Scientist: The target is RidA, an enamine deaminase from Roseobacteraceae, and the binder is a nanobody.

Target sequence: MIERTNPTTLSASVDYGYSQLTAISATSKIVFVSGQLGDFADGQKAEGFEKQVGRSFENLRLALEAVGSGPEKVVKVTILVVGHTEDRLAIVSEHRRRFFGDARPASTLIPVQRLAGDWMEFEIDAVAVV

Starting nanobody: QVQLVESGGGLVQAGGSLRLSCAASRRSLGFPIIAWFRQAPGKEREFVAKIVWLFGWATYGDSVKGRFTISRDKGKNTVYLQMDSLKPEDTAVYYCAAVEGRRRTELPEVYDYWGQGTQVTVSS

Folding the sequences together gives this model.
């Protein structure tokens, strides 16, 4: 269903846990998942960057499950990081690798000044198929 | 000019262990990928292991998987190759290599920098 391509004319992405290209059929049912944060349905918030990353990926899993999708059906993610550093990149990349495994989505990471709320340090959205 | 320097080679009996080190002169060893290759007499260079510097993620050649461990220490600016359960077939000159770009990195021709090599000899 998802064709993952890593042309040798581009830098190698597989060692870093993402694909250069992902393609889907025009007949696929496409789902756009809103940005997921490190919060809980009851309003609690994960405290600290790494716990927010972990919770955000769990919320992404829950969102995908709600429409009959899963990590293996994700086509593209966009990752937003407040206070980006190499240490934060490593935390994010490890969680992304664990979540997606061999189903490496296309990925863009964007360092941002802040997100919608002051407590928010991490946000991830996704495009997936069902 | 970047110079990669290997150390820790030597003579060891079969079943023994040895730890190789790789460091860079005049800069951080923080290239995107650092790898170990080896070359036995009369053979082509063989991929042994590679590590993604930033993340510490390792990949191994089939002949060494389960016996060798690549690691890095950012504070000491060093990459290590721990070699356990050594066999006479592991006898070779071991080379540290680094790449500036993010390329397919199991082929020796894609690496930009090489060390001079360190001899490992495993006696039976």
């Amino acid at each position: 269903m998802i064709e993952r391509t890593n042309p040798t004319t581009l830098s190698a992405s597989v060692d870093y846990g993402y694909s250069q290209l992902t393609a889907i059929s025009a007949t696929s049912k496409i789902v756009f998942v809103s940005g997921q944060l490190g919060d809980f349905a009851d309003g609690q918030k994960a405290e600290g960057f790494e716990k927010q990353v972990g919770r955000s990926f769990e919320n992404l899993r829950l969102a995908l499950e709600a429409v009959g999708s899963g990590p293996e059906k994700v086509v593209k993610v966009t990752i937003l990081v407040v206070g980006h550093t190499e240490d934060r990149l490593a935390i994010v990349s490890e969680h992304r690798r664990r979540f997606f495994g061999d189903a490496r989505p296309a990925s863009t990471l964007i360092p941002v000044q802040r997100l919608a709320g002051d407590w928010m340090e991490f946000e991830i959205d996704a495009v997936a198929v069902v | 000019q970047v110079q990669l320097v290997e150390s820790g080679g030597g003579l060891v009996q079969a079943g023994g262990s040895l730890r190789l080190s790789c460091a860079a002169s005049r800069r951080s060893l923080g290239f995107p990928i650092i790898a170990w290759f080896r070359q036995a007499p009369g053979k082509e260079r063989e991929f042994v292991a590679k590590i993604v510097w930033l993340f510490g993620w390792a990949t191994y050649g089939d002949s060494v998987k389960g016996r060798f461990t690549i690691s890095r220490d950012k504070g000491k600016n060093t990459v290590y190759l721990q070699m356990d359960s050594l066999k006479p077939e592991d006898t070779a000159v071991y080379y540290c290599a680094a790449v500036e770009g993010r390329r397919r990195t199991e082929l020796p021709e894609v690496y930009d920098y090489w060390g001079q090599g360190t001899q490992v000899t495993v006696s039976s």

Numbering each chain sequentially, without an antibody scheme, where is the site?

Colleague: It spans a target loop, from Asn6 to around Gly17, and a helical face from Glu86 to Arg97. The nanobody's CDR3 meets the loop, while CDR2 bridges loop and helix. All structures and mutation effects here are computed predictions, not measurements.

Scientist: In the binder's CDR2, Leu54 touches target Glu86 and Leu89, Phe55 lies between Tyr16 and the helix, and Trp57 spans Asp15, Tyr16, Ser93 and Arg97, hydrogen bonding to Glu94. How do Leu54 to Arg, Phe55 to Tyr and Trp57 to His affect the bound state?

Colleague: It is predicted to be destabilised, so the starting sequence remains the working design. No reliable pose emerges, but making these side chains more polar may undermine their packing.

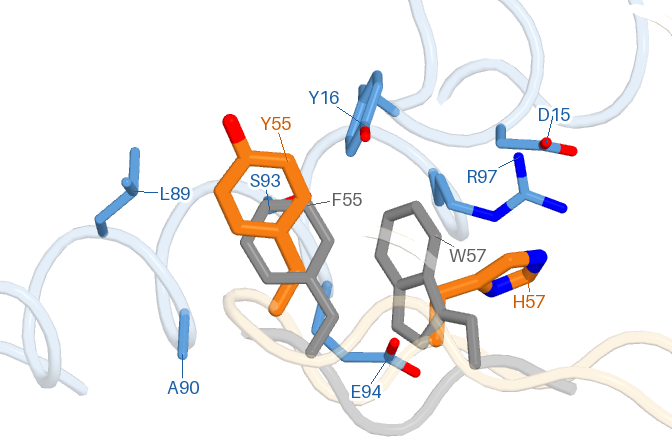
Trp57 to His and Phe55 to Tyr near target Tyr16, Ser93 and Glu94, with old side chains gray, new ones orange and target residues blue. Each close-up shows one of several predicted models, with close polar atoms joined by dashes; only those that persist from model to model count as bonds in the text.

Scientist: In CDR3, Arg103 grazes target Ala12, and Thr105 grazes Asp15. Would Arg103 to Gln and Thr105 to Ala, with Trp57 to Tyr, compromise the binder's hold?

Colleague: Unlikely; the predicted hold tightens, and this becomes the working design. In a shifted pose, Tyr57 hydrogen bonds to target Ser93 and the Glu94 backbone. Gln103 settles along the target loop, bonding to Ser13 and the Ser11 backbone. That fit may explain the gain, though no mutation is isolated.

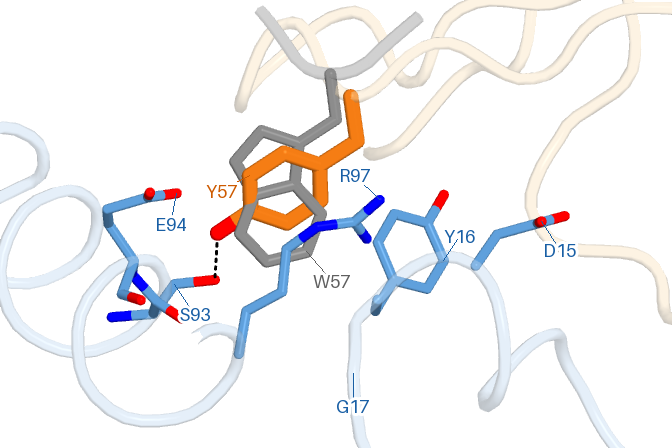
Trp57 to Tyr near target Ser93, Glu94 and Arg97.

Scientist: Is it favourable to change that loop-contacting Gln103 to Gly, along with Ser28 to Asn, a CDR1 position without steady target contact?

Colleague: No, the prediction is strongly unfavourable. The pose is uncertain, but glycine has no amide side chain to offer the loop, a plausible cause.

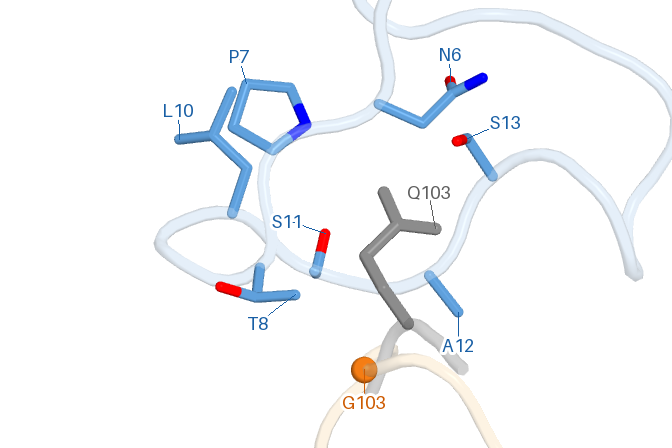
Gln103 to Gly, overlaid on the earlier pose, near target Asn6, Ser11 and Ser13.

Scientist: Binder Pro32 brushes target Tyr16, Arg102 brushes Ala12, and Tyr57 bonds to the helix. What do Pro32 to Glu, Tyr57 to Phe and Arg102 to Tyr do to the bound state?

Colleague: They greatly destabilise it in the prediction, leaving no dependable pose. Phenylalanine lacks a side-chain hydrogen bond donor for the helix, which may matter, although either other mutation could contribute.

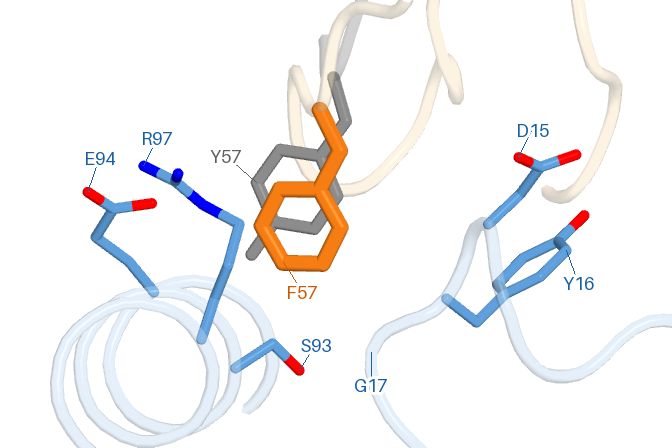
Tyr57 to Phe near target Ser93 and Glu94.

Scientist: Binder Phe31 rests against target Tyr16 and bonds to it through its backbone. Would Phe31 to Leu, Tyr57 to Trp and Arg102 to Lys loosen the hold?

Colleague: Unlikely; it is expected to tighten, and all three join the working design. Leu31 keeps both interactions, and Lys102 only skims target Ala12. Trp57 covers target Asp15 and Tyr16 as well as the helix, bonding to Glu94. Its broad indole probably bridges the two surfaces better.

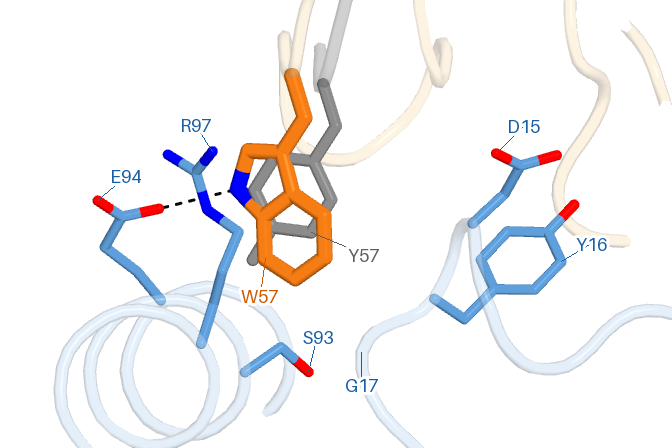
Tyr57 to Trp near target Asp15, Tyr16 and Glu94.

Scientist: Binder Gly101 pairs backbones with target Ala12, and Arg104 leans on Thr8. Are Gly101 to Leu and Arg104 to Lys favourable alongside Trp57 to Tyr?

Colleague: No, they are computed to be highly unfavourable. The pose shifts, Tyr57 lacks the contacts with target Asp15 and Glu94, and Lys104 leaves Thr8. Those losses may outweigh Leu101's new contact with target Tyr16.

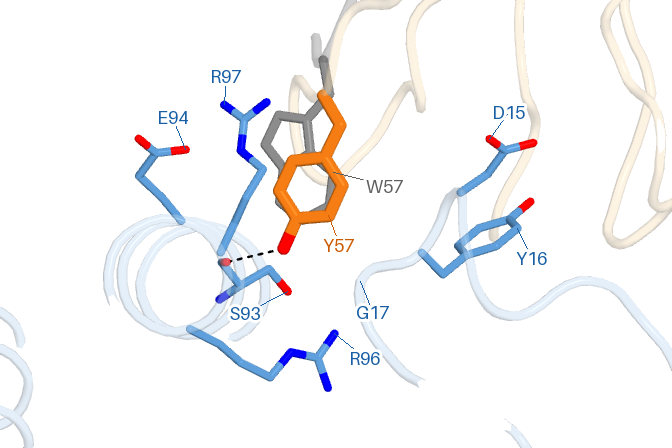
Trp57 to Tyr near target Tyr16, Ser93 and Arg97.

Scientist: How would you characterise the bound state with Gly101 to Leu, beside target Ala12, and Pro32 to Phe, at the edge of Tyr16?

Colleague: It is predicted to be stabilised, and both mutations enter the working design. Leu101 keeps its bond to target Ala12 and adds packing and a backbone hydrogen bond to Tyr16. Binder Gln103 trades some loop contacts for bonds to the Pro7 and Leu10 backbones. Phe32 hardly reaches the target, but could help indirectly.

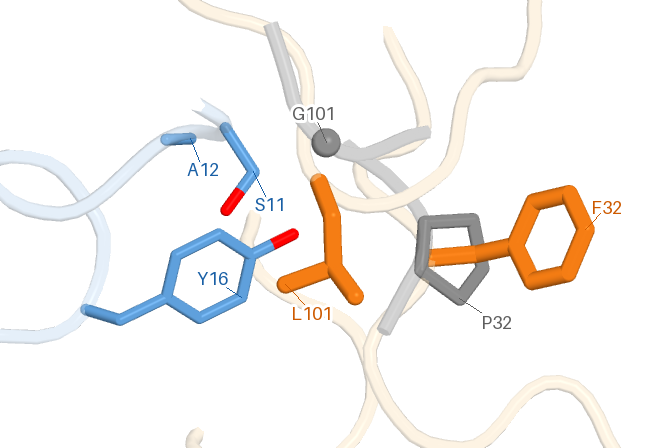
Gly101 to Leu and Pro32 to Phe near target Ala12 and Tyr16.

Scientist: Would Leu101 to Gly, against target Tyr16, and Arg104 to Lys, against Thr8, compromise the hold?

Colleague: Unlikely; the modelled hold stays about the same, and the working design stands. Gly101 retains both backbone bonds, and Lys104 still meets target Thr8. This suggests the leucine side chain is dispensable here.

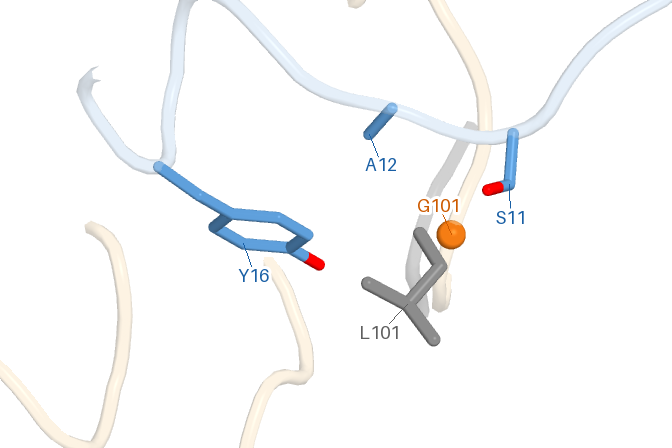
Leu101 to Gly near target Ala12 and Tyr16.

Scientist: Binder Ser28 now just reaches target Glu86. Is Ser28 to Gly favourable in combination with Leu101 to Gly and Arg104 to Lys?

Colleague: The prediction is neutral, so none is kept. Gly28 has no lasting contact and the rest matches the previous mutant, suggesting that the serine contributes little.

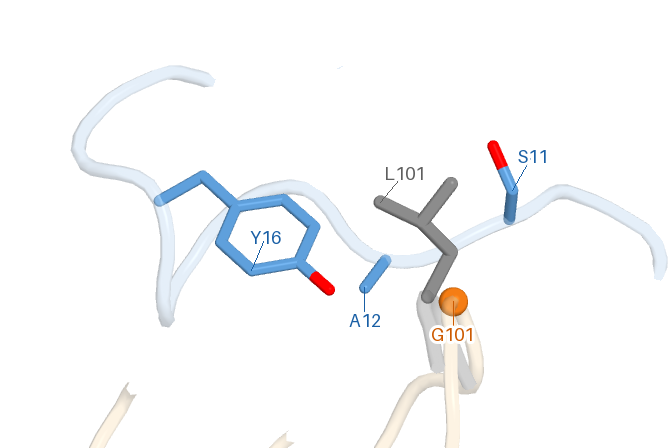
Leu101 to Gly near target Ser11, Ala12 and Tyr16.

Scientist: Binder Phe55 nestles among target Tyr16, Leu89, Ala90 and Ser93, while Gln103 bonds to the loop backbone. How do Phe55 to Glu, Leu101 to Gly and Gln103 to Leu affect the bound state?

Colleague: It is predicted to be severely destabilised, with no trustworthy pose. Since Gly101 can be tolerated, the likelier causes are a charge in a largely nonpolar patch and the loss of the glutamine amide.

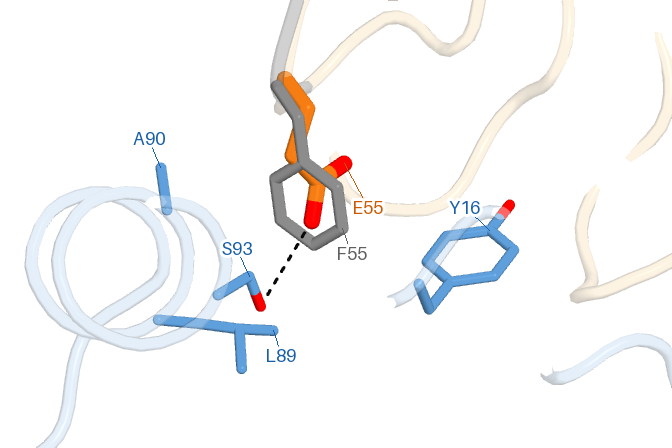
Phe55 to Glu near target Tyr16, Leu89 and Ala90.

Scientist: Binder Gly30 scarcely meets target Glu86. Would Gly30 to Arg, with Leu101 to Trp beside Tyr16, weaken the hold?

Colleague: Unlikely; the computed hold is much the same, and neither is adopted. Arg30 forms a salt bridge with target Glu86, and Trp101 lies against Ala12 and Tyr16. However, the backbone pairing with Ala12 goes and binder Phe55 leaves Tyr16, so gains and losses may cancel.

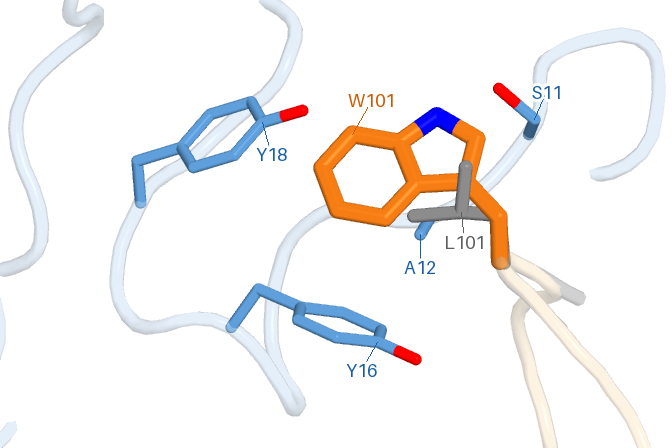
Leu101 to Trp near target Ala12, Tyr16 and Tyr18.

Scientist: Binder Leu31 contacts target Tyr16, Ile33 contacts Asp15 and Tyr16, and Arg104 contacts Thr8. Are Leu31 to Tyr, Ile33 to Pro and Arg104 to Asn favourable?

Colleague: No, very unfavourable in the prediction. Tyr31 additionally reaches target Leu89, but Pro33 and Asn104 keep only glancing contacts, and Leu101 loses its bond to target Tyr16. Poorer packing along the loop is a likely cause, and proline may also distort CDR1.

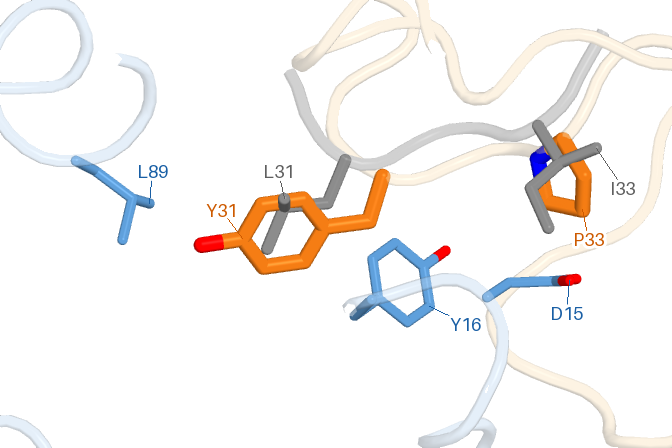
Leu31 to Tyr and Ile33 to Pro near target Asp15, Tyr16 and Leu89.

Scientist: Binder Ile33, Trp57 and Leu101 all touch target Tyr16. What happens to the bound state with Ile33 to Val, Trp57 to Gly and Leu101 to Gly?

Colleague: It is modelled as destabilised. Val33 only skims the loop, Gly101 leaves target Tyr16, and Gly57 merely grazes Arg97. Removing the indole bridge probably contributes, along with thinner packing around Tyr16.

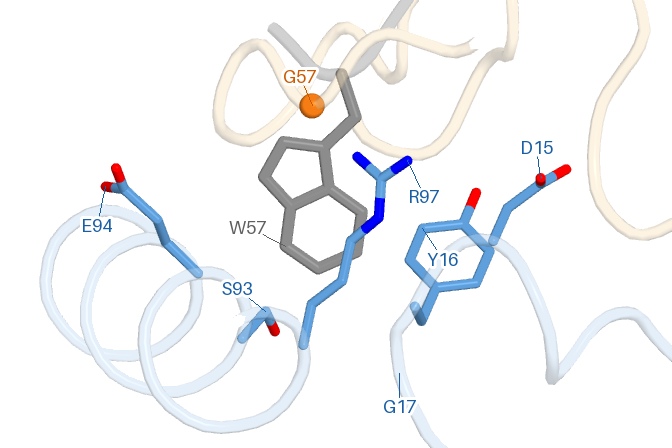
Trp57 to Gly near target Tyr16, Glu94 and Arg97.

Scientist: Binder Val52 touches target Tyr16, Leu54 touches Glu86 and Leu89, and Ala105 grazes Asp15. Would Val52 to Asn, Leu54 to Trp and Ala105 to Asn compromise the hold?

Colleague: Yes, the predicted hold weakens greatly. Both asparagines hydrogen bond to target Asp15, and Trp54 to the Glu86 backbone. Yet target Tyr16 loses its packing with binder Ile33 and its bond with Leu101. The new bonds may not repay that disruption and the cost of stripping water from polar groups.

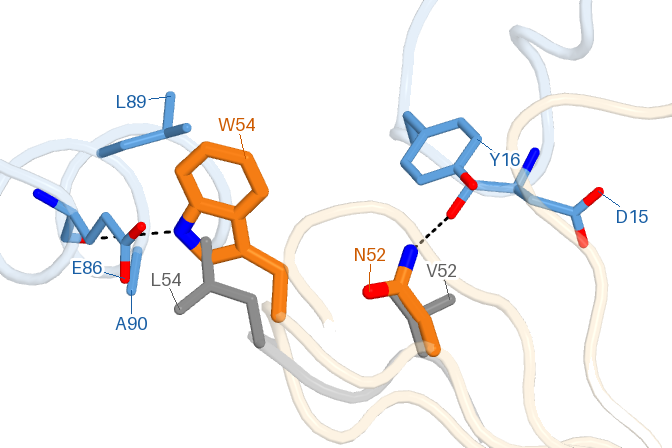
Leu54 to Trp and Val52 to Asn near target Asp15, Tyr16 and Glu86.

Scientist: Are Phe55 to Tyr and Trp57 to Asp, where both rings lie between target Tyr16 and the helix, favourable for binding?

Colleague: No, they are expected to be strongly unfavourable. Tyr55 bonds to the backbones of target Tyr16 and Ser93, and Asp57 makes a salt bridge with Arg97. But Tyr55 leaves target Leu89 and Ala90, and binder Ile33 leaves the loop. Polar links seem a poor substitute for that packing.

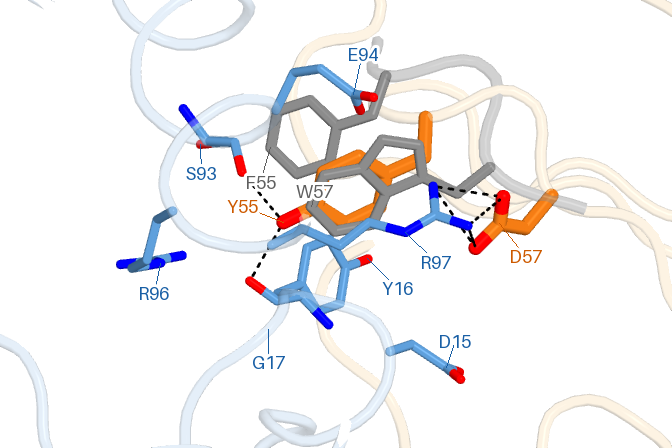
Phe55 to Tyr and Trp57 to Asp near target Tyr16, Ser93 and Arg97.

Scientist: Binder Glu100 lightly touches target Tyr16, as Ala105 does Asp15. How does the bound state respond to Glu100 to Leu and Ala105 to Arg, with Phe55 to Gln at the helix?

Colleague: It is computed to be far less stable. Without a credible pose, contacts cannot explain why, though losing the phenyl ring is a reasonable suspect.

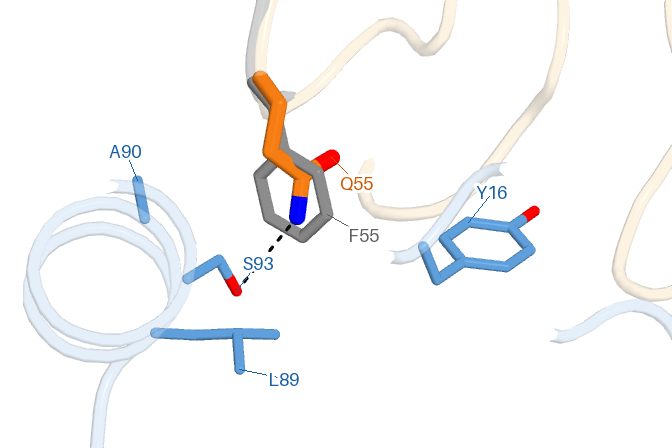
Phe55 to Gln near target Tyr16, Leu89 and Ala90.

Scientist: Would Leu54 to Phe, against target Glu86 and Leu89, Arg104 to Ala, against Thr8, and Ala105 to Leu, near Asp15, loosen the hold?

Colleague: Yes, drastically in the prediction. Phe54 adds contact with target Ala90, but binder Phe55 loses Leu89, Ala104 loses Thr8, and Leu101 loses its bond to Tyr16. The larger ring may crowd its neighbour while CDR3 loses support.

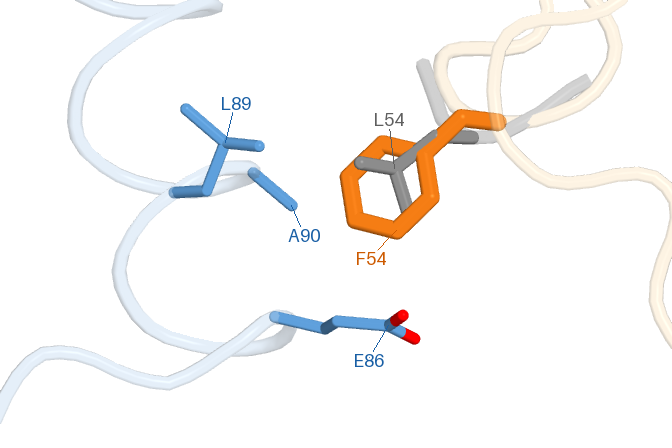
Leu54 to Phe near target Glu86, Leu89 and Ala90.

Scientist: Are Ile33 to Val, Phe55 to Ile and Leu101 to Val, all at positions touching target Tyr16, favourable?

Colleague: No, predicted binding is far worse. Val33 only brushes the loop, Ile55 keeps just target Ala90, and Val101 sits on Ser11 and Ala12. All three withdraw from Tyr16, suggesting that hydrophobic side chains also need sufficient reach.

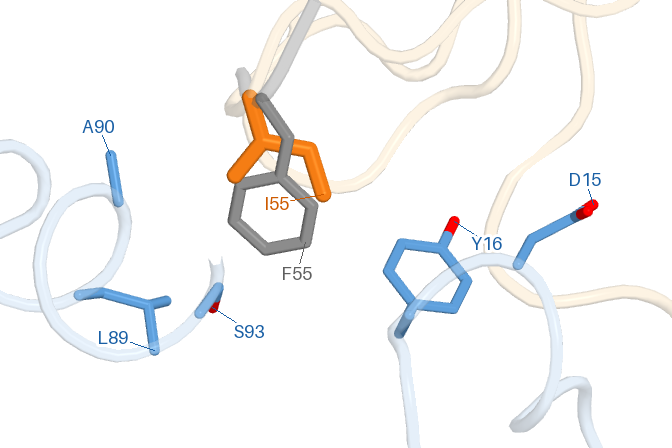
Phe55 to Ile near target Tyr16, Leu89 and Ala90.

Scientist: Which design comes out best overall?

Colleague: The working design with Leu31, Phe32, Leu101, Lys102, Gln103 and Ala105, and the original Trp57 restored. It is predicted to bind far better than the start, with moderate confidence in its interface.

Final sequence: QVQLVESGGGLVQAGGSLRLSCAASRRSLGLFIIAWFRQAPGKEREFVAKIVWLFGWATYGDSVKGRFTISRDKGKNTVYLQMDSLKPEDTAVYYCAAVELKQRAELPEVYDYWGQGTQVTVSS

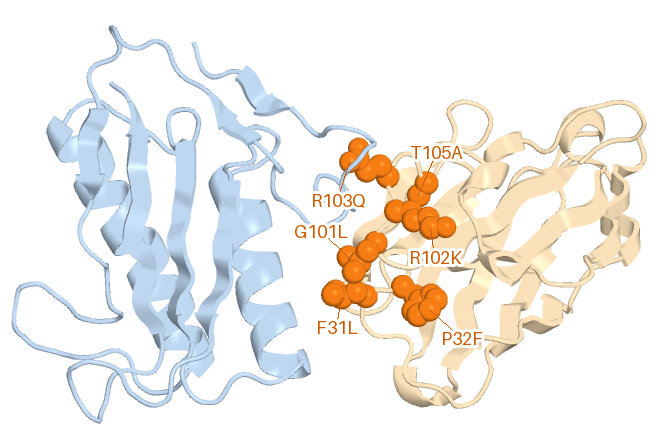
The final complex, with the target pale blue, the binder pale orange and side chains that differ from the start as orange spheres.

Scientist: What does this target want from a binder?

Colleague: The predictions favour nonpolar packing around target Tyr16, supplied by binder Leu31, Ile33, Val52, Phe55 and Trp57. Position 55 suits a plain phenyl ring reaching target Leu89 and Ala90. Position 57 suits an aromatic hydrogen bond donor, preferably tryptophan, bridging loop and helix. Binder Leu54 fits against the helix, while Lys50 forms a salt bridge with target Asp15 whose importance is untested.

In CDR3, they favour glutamine at 103 along the target loop, a backbone at 101 that bonds to target Ala12 and Tyr16, and a long arginine or lysine at 104 against Thr8. They disfavour polar or smaller residues at 55, nonaromatic ones at 57, shortening 33, enlarging 54 and removing the amide at 103, although these are inferences from combined mutations. Above all, they argue against adding hydrogen bonds or salt bridges at the expense of packing around target Tyr16.